# Fitting a minibinder to ACP phosphodiesterase

An arginine on one of the target's helices has two jobs: its charged tip pairs with a binder aspartate, while its long side chain also gives isoleucines something to lean on. The target is ACP phosphodiesterase from a Gammaproteobacteria bacterium, and its partner is a helical minibinder of 91 residues. Every structure and effect described here comes from computer prediction, with nothing measured.

Target sequence: MNYLAHAFLGFDDAEWVAGQLAGDFVKGRNLSAYPHAIRQGIRMHRQLDAWADSHPIFRRSCQRLSPERRRVAGILVDLAYDHCLACQWSHYCHTDLLGYADFVYQTLAMHAPNLPPTMQTFIQRSAEIRLLERYQHPSALARAIDVIDARMSKRGLFAGALDDVMQNLPALSHDFAEFFPHAIRHMAGLAPQPGSVRIYGDHNAVLPKTEVFLR

Starting binder: MEPESEEEALEEVRRYAKNIEENYQELQKALKKLKYLADDVSDEEFVERVREAHGGADEDLDEMVRIYLDWVIILSLLVDEEALEEYKRRR

Folding the sequences together gives this model.
Amino acid sequence: MNYLAHAFLGFDDAEWVAGQLAGDFVKGRNLSAYPHAIRQGIRMHRQLDAWADSHPIFRRSCQRLSPERRRVAGILVDLAYDHCLACQWSHYCHTDLLGYADFVYQTLAMHAPNLPPTMQTFIQRSAEIRLLERYQHPSALARAIDVIDARMSKRGLFAGALDDVMQNLPALSHDFAEFFPHAIRHMAGLAPQPGSVRIYGDHNAVLPKTEVFLR
Amino acid sequence: MEPESEEEALEEVRRYAKNIEENYQELQKALKKLKYLADDVSDEEFVERVREAHGGADEDLDEMVRIYLDWVIILSLLVDEEALEEYKRRR
């Protein structure tokens, strides 16, 4: 899972959202430098990654990509799923993507003093370019692949990756639609507070902690 | 039944190739867990620990590890078009 999905799975708690997005910038088990709720969001990020990477639907999505890209298929599906989430956004959130992205940018700016020093440029620049809304466009996939390929020392790993994802996008979109309700229920069940959690922007959409009973 | 035809042998190849793909997802999960547990180590030390666990250097494994170690650099390039274009011109 990547940025839009991690933000959304912080639910309606701004500090959980900030922690979810900080997870890629934080190493190690010692999170004592972070405020309690942001620390909870970082742990939720790690729980989501571990759960998603081993999920049968996620693995099915990886198997749709060509064998040449099997070593990086998980990275490509993570990117594709954020694109799918952005395209299917109205299925999951009553607040439109523009309004939701504003909430995320404002949340990161407000909590920036409590987020990693290495994240500060990302906080500012992602808001300036409107990064989260860009995920609805295939060009966001192309850019993310370009960045990863440019950084890698062995360039062949991502050759043809965008075309492979785009050719499989209808199937990946179907997989995502099957997958993401499971991710929502799983993360709601693991949320650190007793009782149910809420989807952002929908004060009546309460998610029960019943995932164990629904298995 | 023992494999008695090319078809059966090809099905067995297909099955194990799929298992290899699933093992890459487990490897991705394991690398993330190691990143979350490996306090106070440099990126170079992290790579060397993975090499030791594997039993030697593997160029493709090393590159997979760097994706997760270099993620901060990747994110900085993601949000800075000028830096990305300059980086690509230098390569």
């Amino acid at each position: 899972m990547n940025y839009l999905a991690h933000a959304f799975l912080g639910f309606d708690d701004a500090e959980w959202v900030a922690g979810q997005l900080a997870g890629d910038f934080v190493k190690g088990r010692n999170l004592s430098a972070y405020p309690h709720a942001i620390r909870q969001g970082i742990r939720m990020h790690r729980q989501l990654d571990a759960w998603a990477d081993s999920h049968p639907i996620f693995r099915r999505s990886c198997q749709r990509l060509s064998p040449e890209r099997r070593r990086v298929a998980g990275i490509l599906v993570d990117l594709a799923y954020d694109h799918c989430l952005a395209c299917q956004w109205s299925h999951y959130c009553h607040t439109d993507l523009l309004g939701y992205a504003d909430f995320v940018y404002q949340t990161l700016a407000m909590h920036a003093p409590n987020l990693p020093p290495t994240m500060q440029t990302f906080i500012q620049r992602s808001a300036e370019i409107r990064l989260l809304e860009r995920y609805q466009h295939p060009s966001a996939l192309a850019r993310a692949i370009d960045v990863i390929d440019a950084r890698m020392s062995k360039r062949g790993l991502f050759a043809g990756a965008l075309d492979d994802v785009m050719q499989n996008l209808p199937a990946l979109s179907h997989d995502f639609a099957e997958f993401f309700p499971h991710a929502i229920r799983h993360m709601a069940g693991l949320a650190p507070q007793p009782g149910s959690v809420r989807i952002y922007g929908d004060h009546n959409a309460v998610l029960p902690k019943t995932e164990v009973f629904l298995r | 039944m023992e494999p008695e035809s090319e078809e059966e042998a090809l099905e067995e190849v297909r099955r194990y190739a799929k298992n290899i793909e699933e093992n890459y997802q487990e490897l991705q999960k394991a690398l993330k867990k190691l990143k979350y547990l490996a306090d106070d180590v440099s990126d170079e030390e992290f790579v060397e620990r993975v090499r030791e666990a594997h039993g030697g250097a593997d160029e493709d494994l090393d590159e997979m590890v760097r994706i997760y170690l270099d993620w901060v650099i990747i994110l900085s390039l993601l949000v800075d078009e000028e830096a990305l274009e300059e980086y690509k011109r230098r390569r």

Each design alters the incumbent, the best binder so far, and is compared with it.

## Helix 4 and the edges of the site

Problem: What's the verdict on changing the binder's leucine 77 to isoleucine?

Solution: Unfavourable, with weaker predicted binding, so the incumbent stays. Leu77, in helix 4, rests against the target's Val147 and hydrogen bonds through its backbone to the target's Arg143. The variant cannot be placed reliably on the target. Isoleucine branches close to the backbone, which may suit this helical position less well.

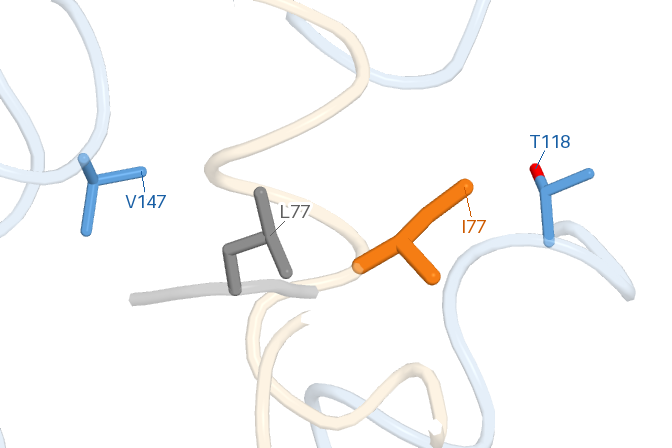
Leucine 77 to isoleucine, overlaid on the earlier pose near target Thr118 and Val147, with the old side chain gray, the new one orange and target residues blue. Each close-up shows one of several predicted models, with close polar atoms joined by dashes; the description keeps to bonds found in a majority of the models.

Problem: Up, down or flat: how do glutamate 21 to lysine and aspartate 39 to glutamate together affect binding?

Solution: Flat, as modelled, and neither is kept. The binder's Glu21, in helix 2, touches target Arg70, while its loop residue Asp39 hydrogen bonds to the backbone of target Arg29. Neither replacement holds a lasting contact, suggesting that these interactions contribute little at this stage.

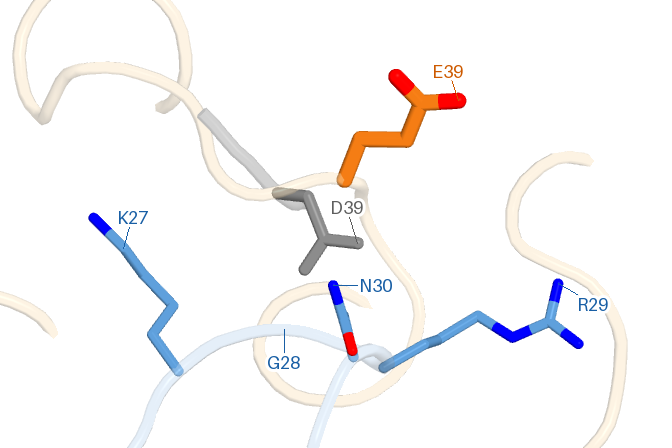
Aspartate 39 to glutamate, beside target Lys27, Gly28, Arg29 and Asn30.

Problem: What happens if we go with valine 72 to glutamine?

Solution: Predicted binding improves, and this becomes the incumbent. Both side chains lie against target Phe25 from helix 4. Elsewhere, binder Tyr68 reaches target Ile75 and binder Leu75 reaches target Asp24, although binder Trp71 loses its hydrogen bond to that aspartate. A longer, polar side chain may suit this spot bordered by charges, but its own contacts don't explain the gain.

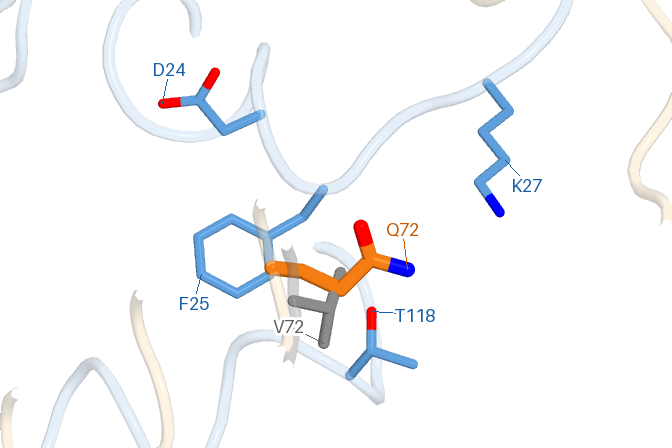
Valine 72 to glutamine, with target Asp24, Phe25, Lys27 and Thr118.

## Where helices 2 and 4 meet the target

Problem: Does glutamine 25 to leucine improve binding, or is it a liability?

Solution: It improves computed binding and is carried forward. Before and after, this helix 2 position sits against the target's Arg59 and Cys62. Leucine probably makes a better partner for the cysteine and the arginine's hydrocarbon stem, since it covers them without burying a polar amide.

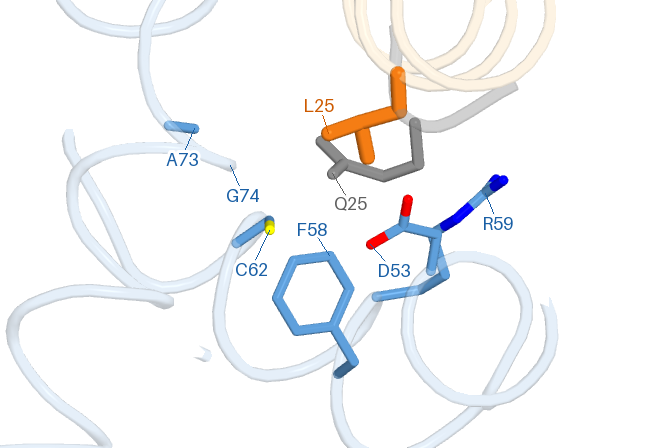
Glutamine 25 to leucine, near target Phe58, Arg59 and Cys62.

Problem: For glutamate 63 to glutamine, in which direction does binding move?

Solution: Steeply downward in the prediction, so the incumbent stands. The binder's Glu63, in helix 4, forms a salt bridge with target Arg155 and a hydrogen bond to the backbone of target Lys154. Gln63 touches target Met152 and Lys154 but makes neither bond. With side chain shape nearly unchanged, the likely cause is the loss of negative charge beside a basic loop.

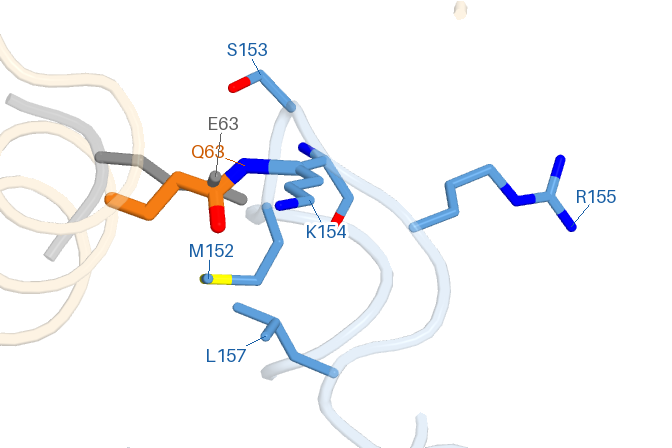
Glutamate 63 to glutamine, at the target's Met152, Ser153, Lys154 and Arg155.

Problem: Would glutamine 28 to arginine, with arginine 66 to tyrosine, be a step backward?

Solution: No, a predicted step forward, and both are kept. In the incumbent, the binder's Gln28 only grazes target Gly74 and Ile75. Arg28 reaches from helix 2 to form salt bridges with target Asp53 and Asp78 and a hydrogen bond to the Gly74 backbone. Binder position 66 merely brushes the target before and after. The new bridges are a plausible explanation, though the substitutions are not tested separately.

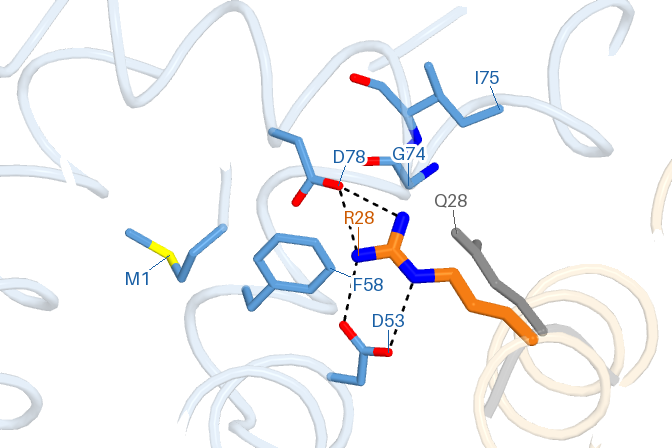
Glutamine 28 to arginine, with target Asp53, Gly74, Ile75 and Asp78.

Problem: What's the verdict on isoleucine 73 to leucine plus leucine 77 to lysine?

Solution: Strongly unfavourable for predicted binding, and both are dropped. In the incumbent, binder Ile73 leans on target Arg151 and binder Leu77 on target Val147. The variant has no dependable docked arrangement. Lysine may be unwelcome on a hydrophobic patch flanked by arginines, but either substitution could be responsible.

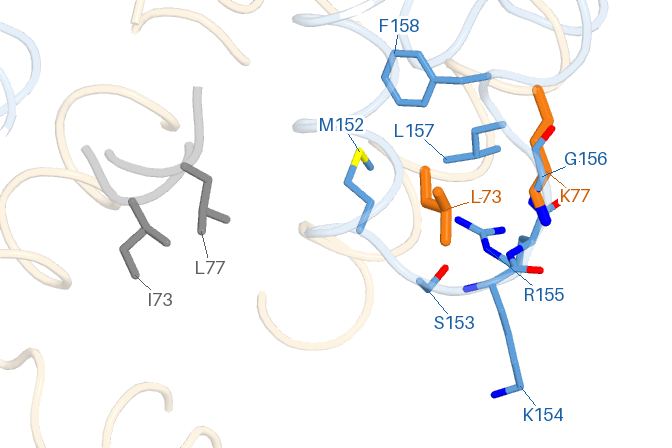
Leucine 77 to lysine and isoleucine 73 to leucine, overlaid on the earlier pose, with target Met152 through Phe158 drawn.

Problem: Up, down or flat for glutamate 21 to aspartate?

Solution: Up, by prediction, giving a new incumbent. The binder's Glu21 touches target Arg70 and hydrogen bonds to the backbone of target Gln63. Asp21 instead forms a salt bridge with target Arg71. Nearby, binder Ile20, Tyr24 and Leu25 pick up target Arg71, Cys62 and Phe58, respectively. The shorter acid may let helix 2 settle more snugly.

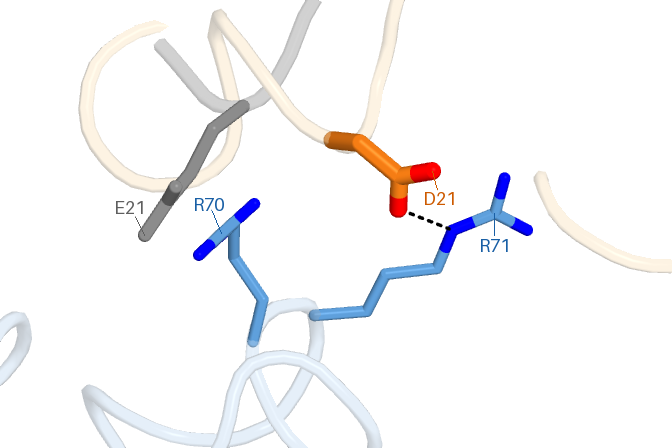
Glutamate 21 to aspartate near target Arg70 and Arg71, with the old binder overlaid on the new pose.

## The C-terminal half of helix 2

Problem: What happens to binding if we go with leucine 37 to alanine?

Solution: Very little in the model, and the incumbent remains. The binder's Leu37 only skims target Gly28 and Arg29, and Ala37 still skims Arg29. There seems to be little packing here to lose.

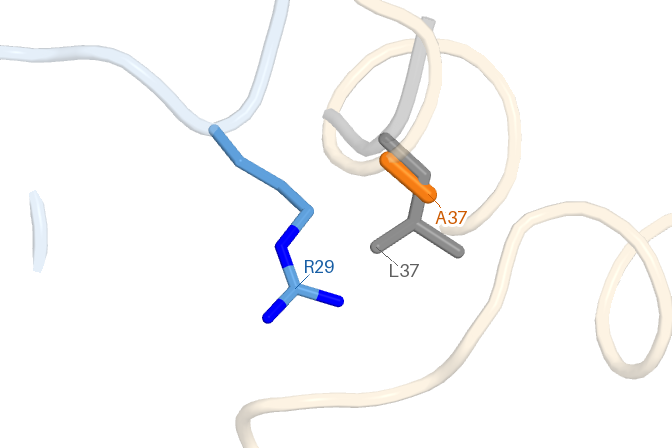
Leucine 37 to alanine, beside target Arg29.

Problem: Does lysine 29 to glutamate, with leucine 69 to asparagine, help, or is the pair a liability?

Solution: It's a predicted liability, and neither stays. The binder's Lys29 touches target Ala50 and hydrogen bonds to its backbone. Glu29 gains a salt bridge with target Arg59, but also lies against target Asp53, where like charges may repel. Binder Tyr24 and Leu25 lose their contacts with target Cys62 and Phe58. Binder position 69 hardly meets target Lys27 in either form, yet asparagine could weaken helix 4, so the cause is uncertain.

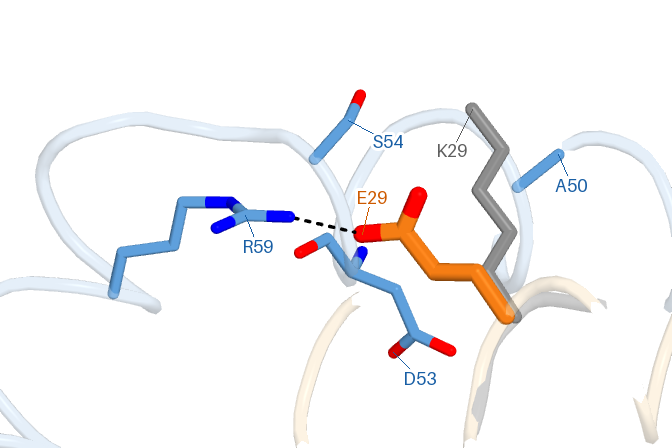
Lysine 29 to glutamate, among target Ala50, Asp53, Ser54 and Arg59.

Problem: For lysine 29 to arginine with lysine 35 to isoleucine, which way does binding go?

Solution: Upward, in the prediction, and the pair joins the incumbent. Binder position 29 trades target Ala50 for Asp53 and Ser54, setting a positive side chain against an acid. Binder Ile35 retains the lysine's contact with target Lys27 and its backbone hydrogen bond to target Gly28, while removing a positive charge beside Lys27. Either substitution could account for the gain.

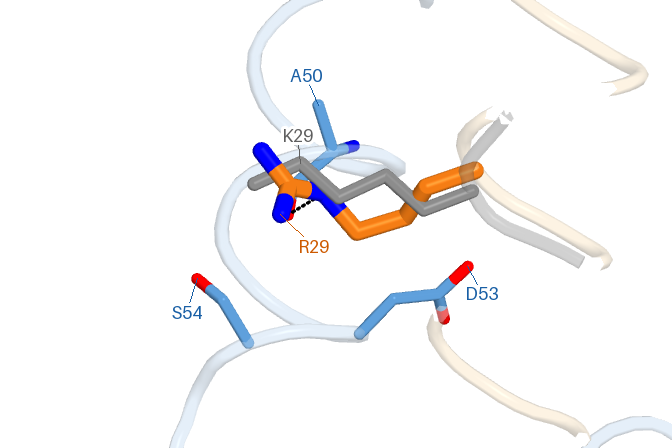
Lysine 29 to arginine, near target Ala50, Asp53 and Ser54.

## Helix 4 and its neighbours

Problem: Would glutamate 81 to glutamine be a step backward?

Solution: No, more like standing still in predicted binding, and it is not adopted. The binder's Glu81, in helix 5, forms a salt bridge with target Arg143, and Gln81 makes a hydrogen bond instead. Unlike at binder position 63, a neutral polar group appears sufficient.

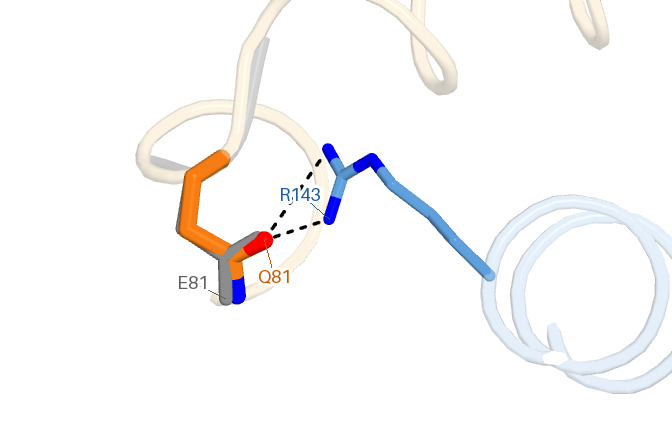
Glutamate 81 to glutamine, facing target Arg143.

Problem: What's the verdict on valine 79 to leucine?

Solution: Unfavourable: computed binding weakens and valine stays. At the end of helix 4, binder Val79 nestles among target Phe122, Arg125, Ser126 and Ile129. Leu79 gains a backbone hydrogen bond to Arg125 but loses Ser126, and binder Leu75 comes away from target Asp24 and Phe122. The larger side chain probably disturbs a close fit.

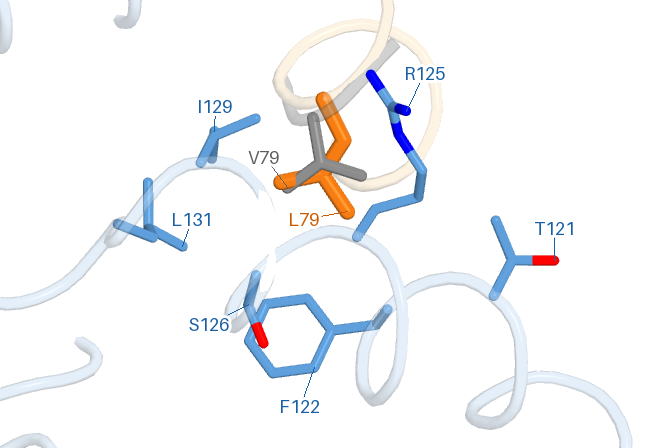
Valine 79 to leucine, among target Phe122, Arg125, Ser126 and Ile129.

Problem: Up, down or flat for aspartate 39 to glutamate with leucine 69 to tryptophan?

Solution: Flat, as predicted, leaving the incumbent in place. Binder Glu39 gives up the aspartate's hydrogen bonds to the backbone of target Arg29 and Asn30. Binder Trp69 keeps the leucine's backbone hydrogen bond to target Lys27 and adds packing against it. The effects may cancel, or both may be small.

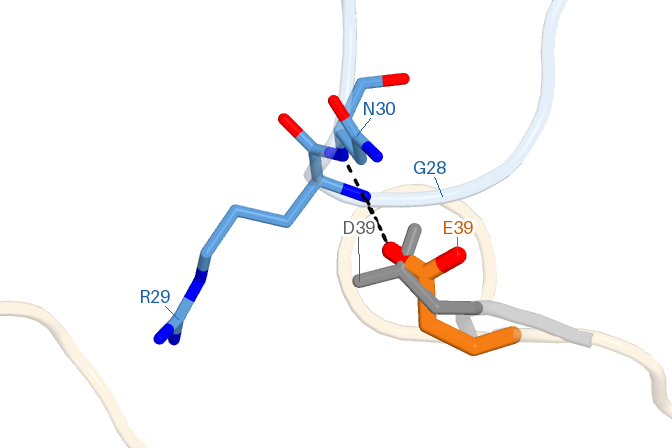
Aspartate 39 to glutamate, along target Gly28, Arg29 and Asn30.

Problem: What happens if we go with methionine 64 to leucine?

Solution: Predicted binding is roughly unchanged, so methionine stays. The binder's Met64 rests on target Arg71, which Leu64 only brushes. Binder Asp58 gains a salt bridge to that arginine, perhaps making up the difference.

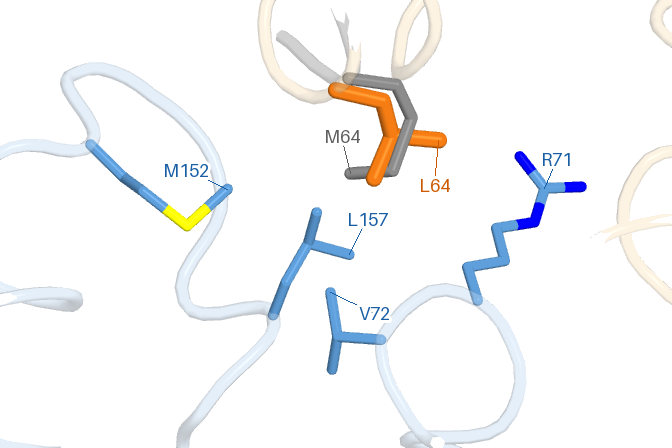
Methionine 64 to leucine, near target Arg71, Val72, Met152 and Leu157.

Problem: Does leucine 69 to alanine, with leucine 77 to glycine, improve binding, or is it a liability?

Solution: It's a severe liability in the prediction, and both are discarded. The binder keeps its backbone hydrogen bonds from position 69 to target Lys27 and from position 77 to target Arg143, but Gly77 has no side chain to cover target Val147. Glycine may also loosen helix 4. That fits the earlier results at position 77, although alanine's share is unknown.

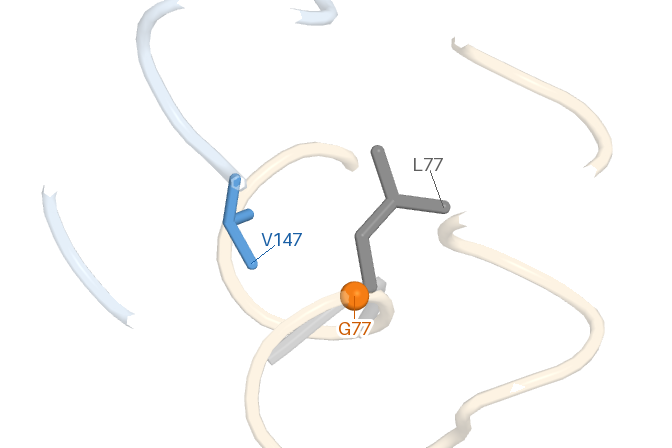
Leucine 77 to glycine, beside target Val147.

## What the target wants

The best design is the incumbent that emerged from lysine 29 to arginine and lysine 35 to isoleucine. It also carries Asp21, Leu25, Arg28, Tyr66 and Gln72. Its modelled interface is confident, and its predicted binding is far better than the starting binder's.

Final binder: MEPESEEEALEEVRRYAKNIDENYLELRRALKKLIYLADDVSDEEFVERVREAHGGADEDLDEMVYIYLDWQIILSLLVDEEALEEYKRRR

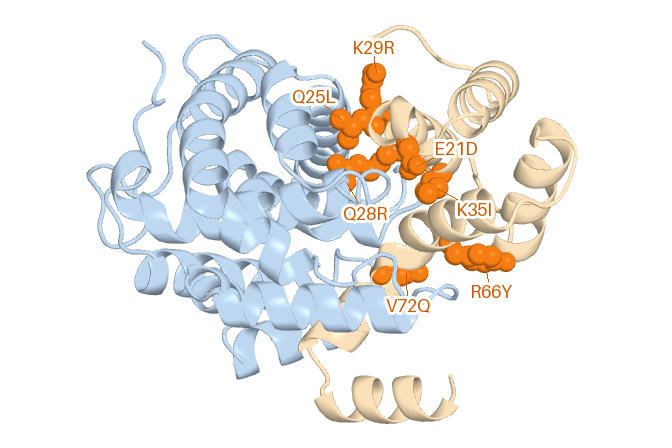
The final complex, with the target pale blue, the binder pale orange and side chains that differ from the start as orange spheres.

On binder helix 2, the predictions favor a short acid at 21 for target Arg71 and leucine at 25 for target Phe58 and Cys62. They also favor arginines at 28 and 29 near target Asp53, and isoleucine at 35, though each arrived as part of a pair.

On binder helix 4, they favor a negative charge at 63 for the target's basic loop, glutamine at 72 beside target Phe25 and Thr118, leucine at 77 against target Val147, and compact valine at 79. The binder's Ile67, Trp71, Ile74, Leu75 and Leu78 supply much of the remaining packing, and its Asp70 pairs with target Arg151, but none of these is varied.

Binder positions 37, 39, 64 and 81 appear tolerant of the substitutions tried. The predictions argue against neutralising Glu63, enlarging Val79 or replacing Leu77, and, less certainly, against an acid at 29.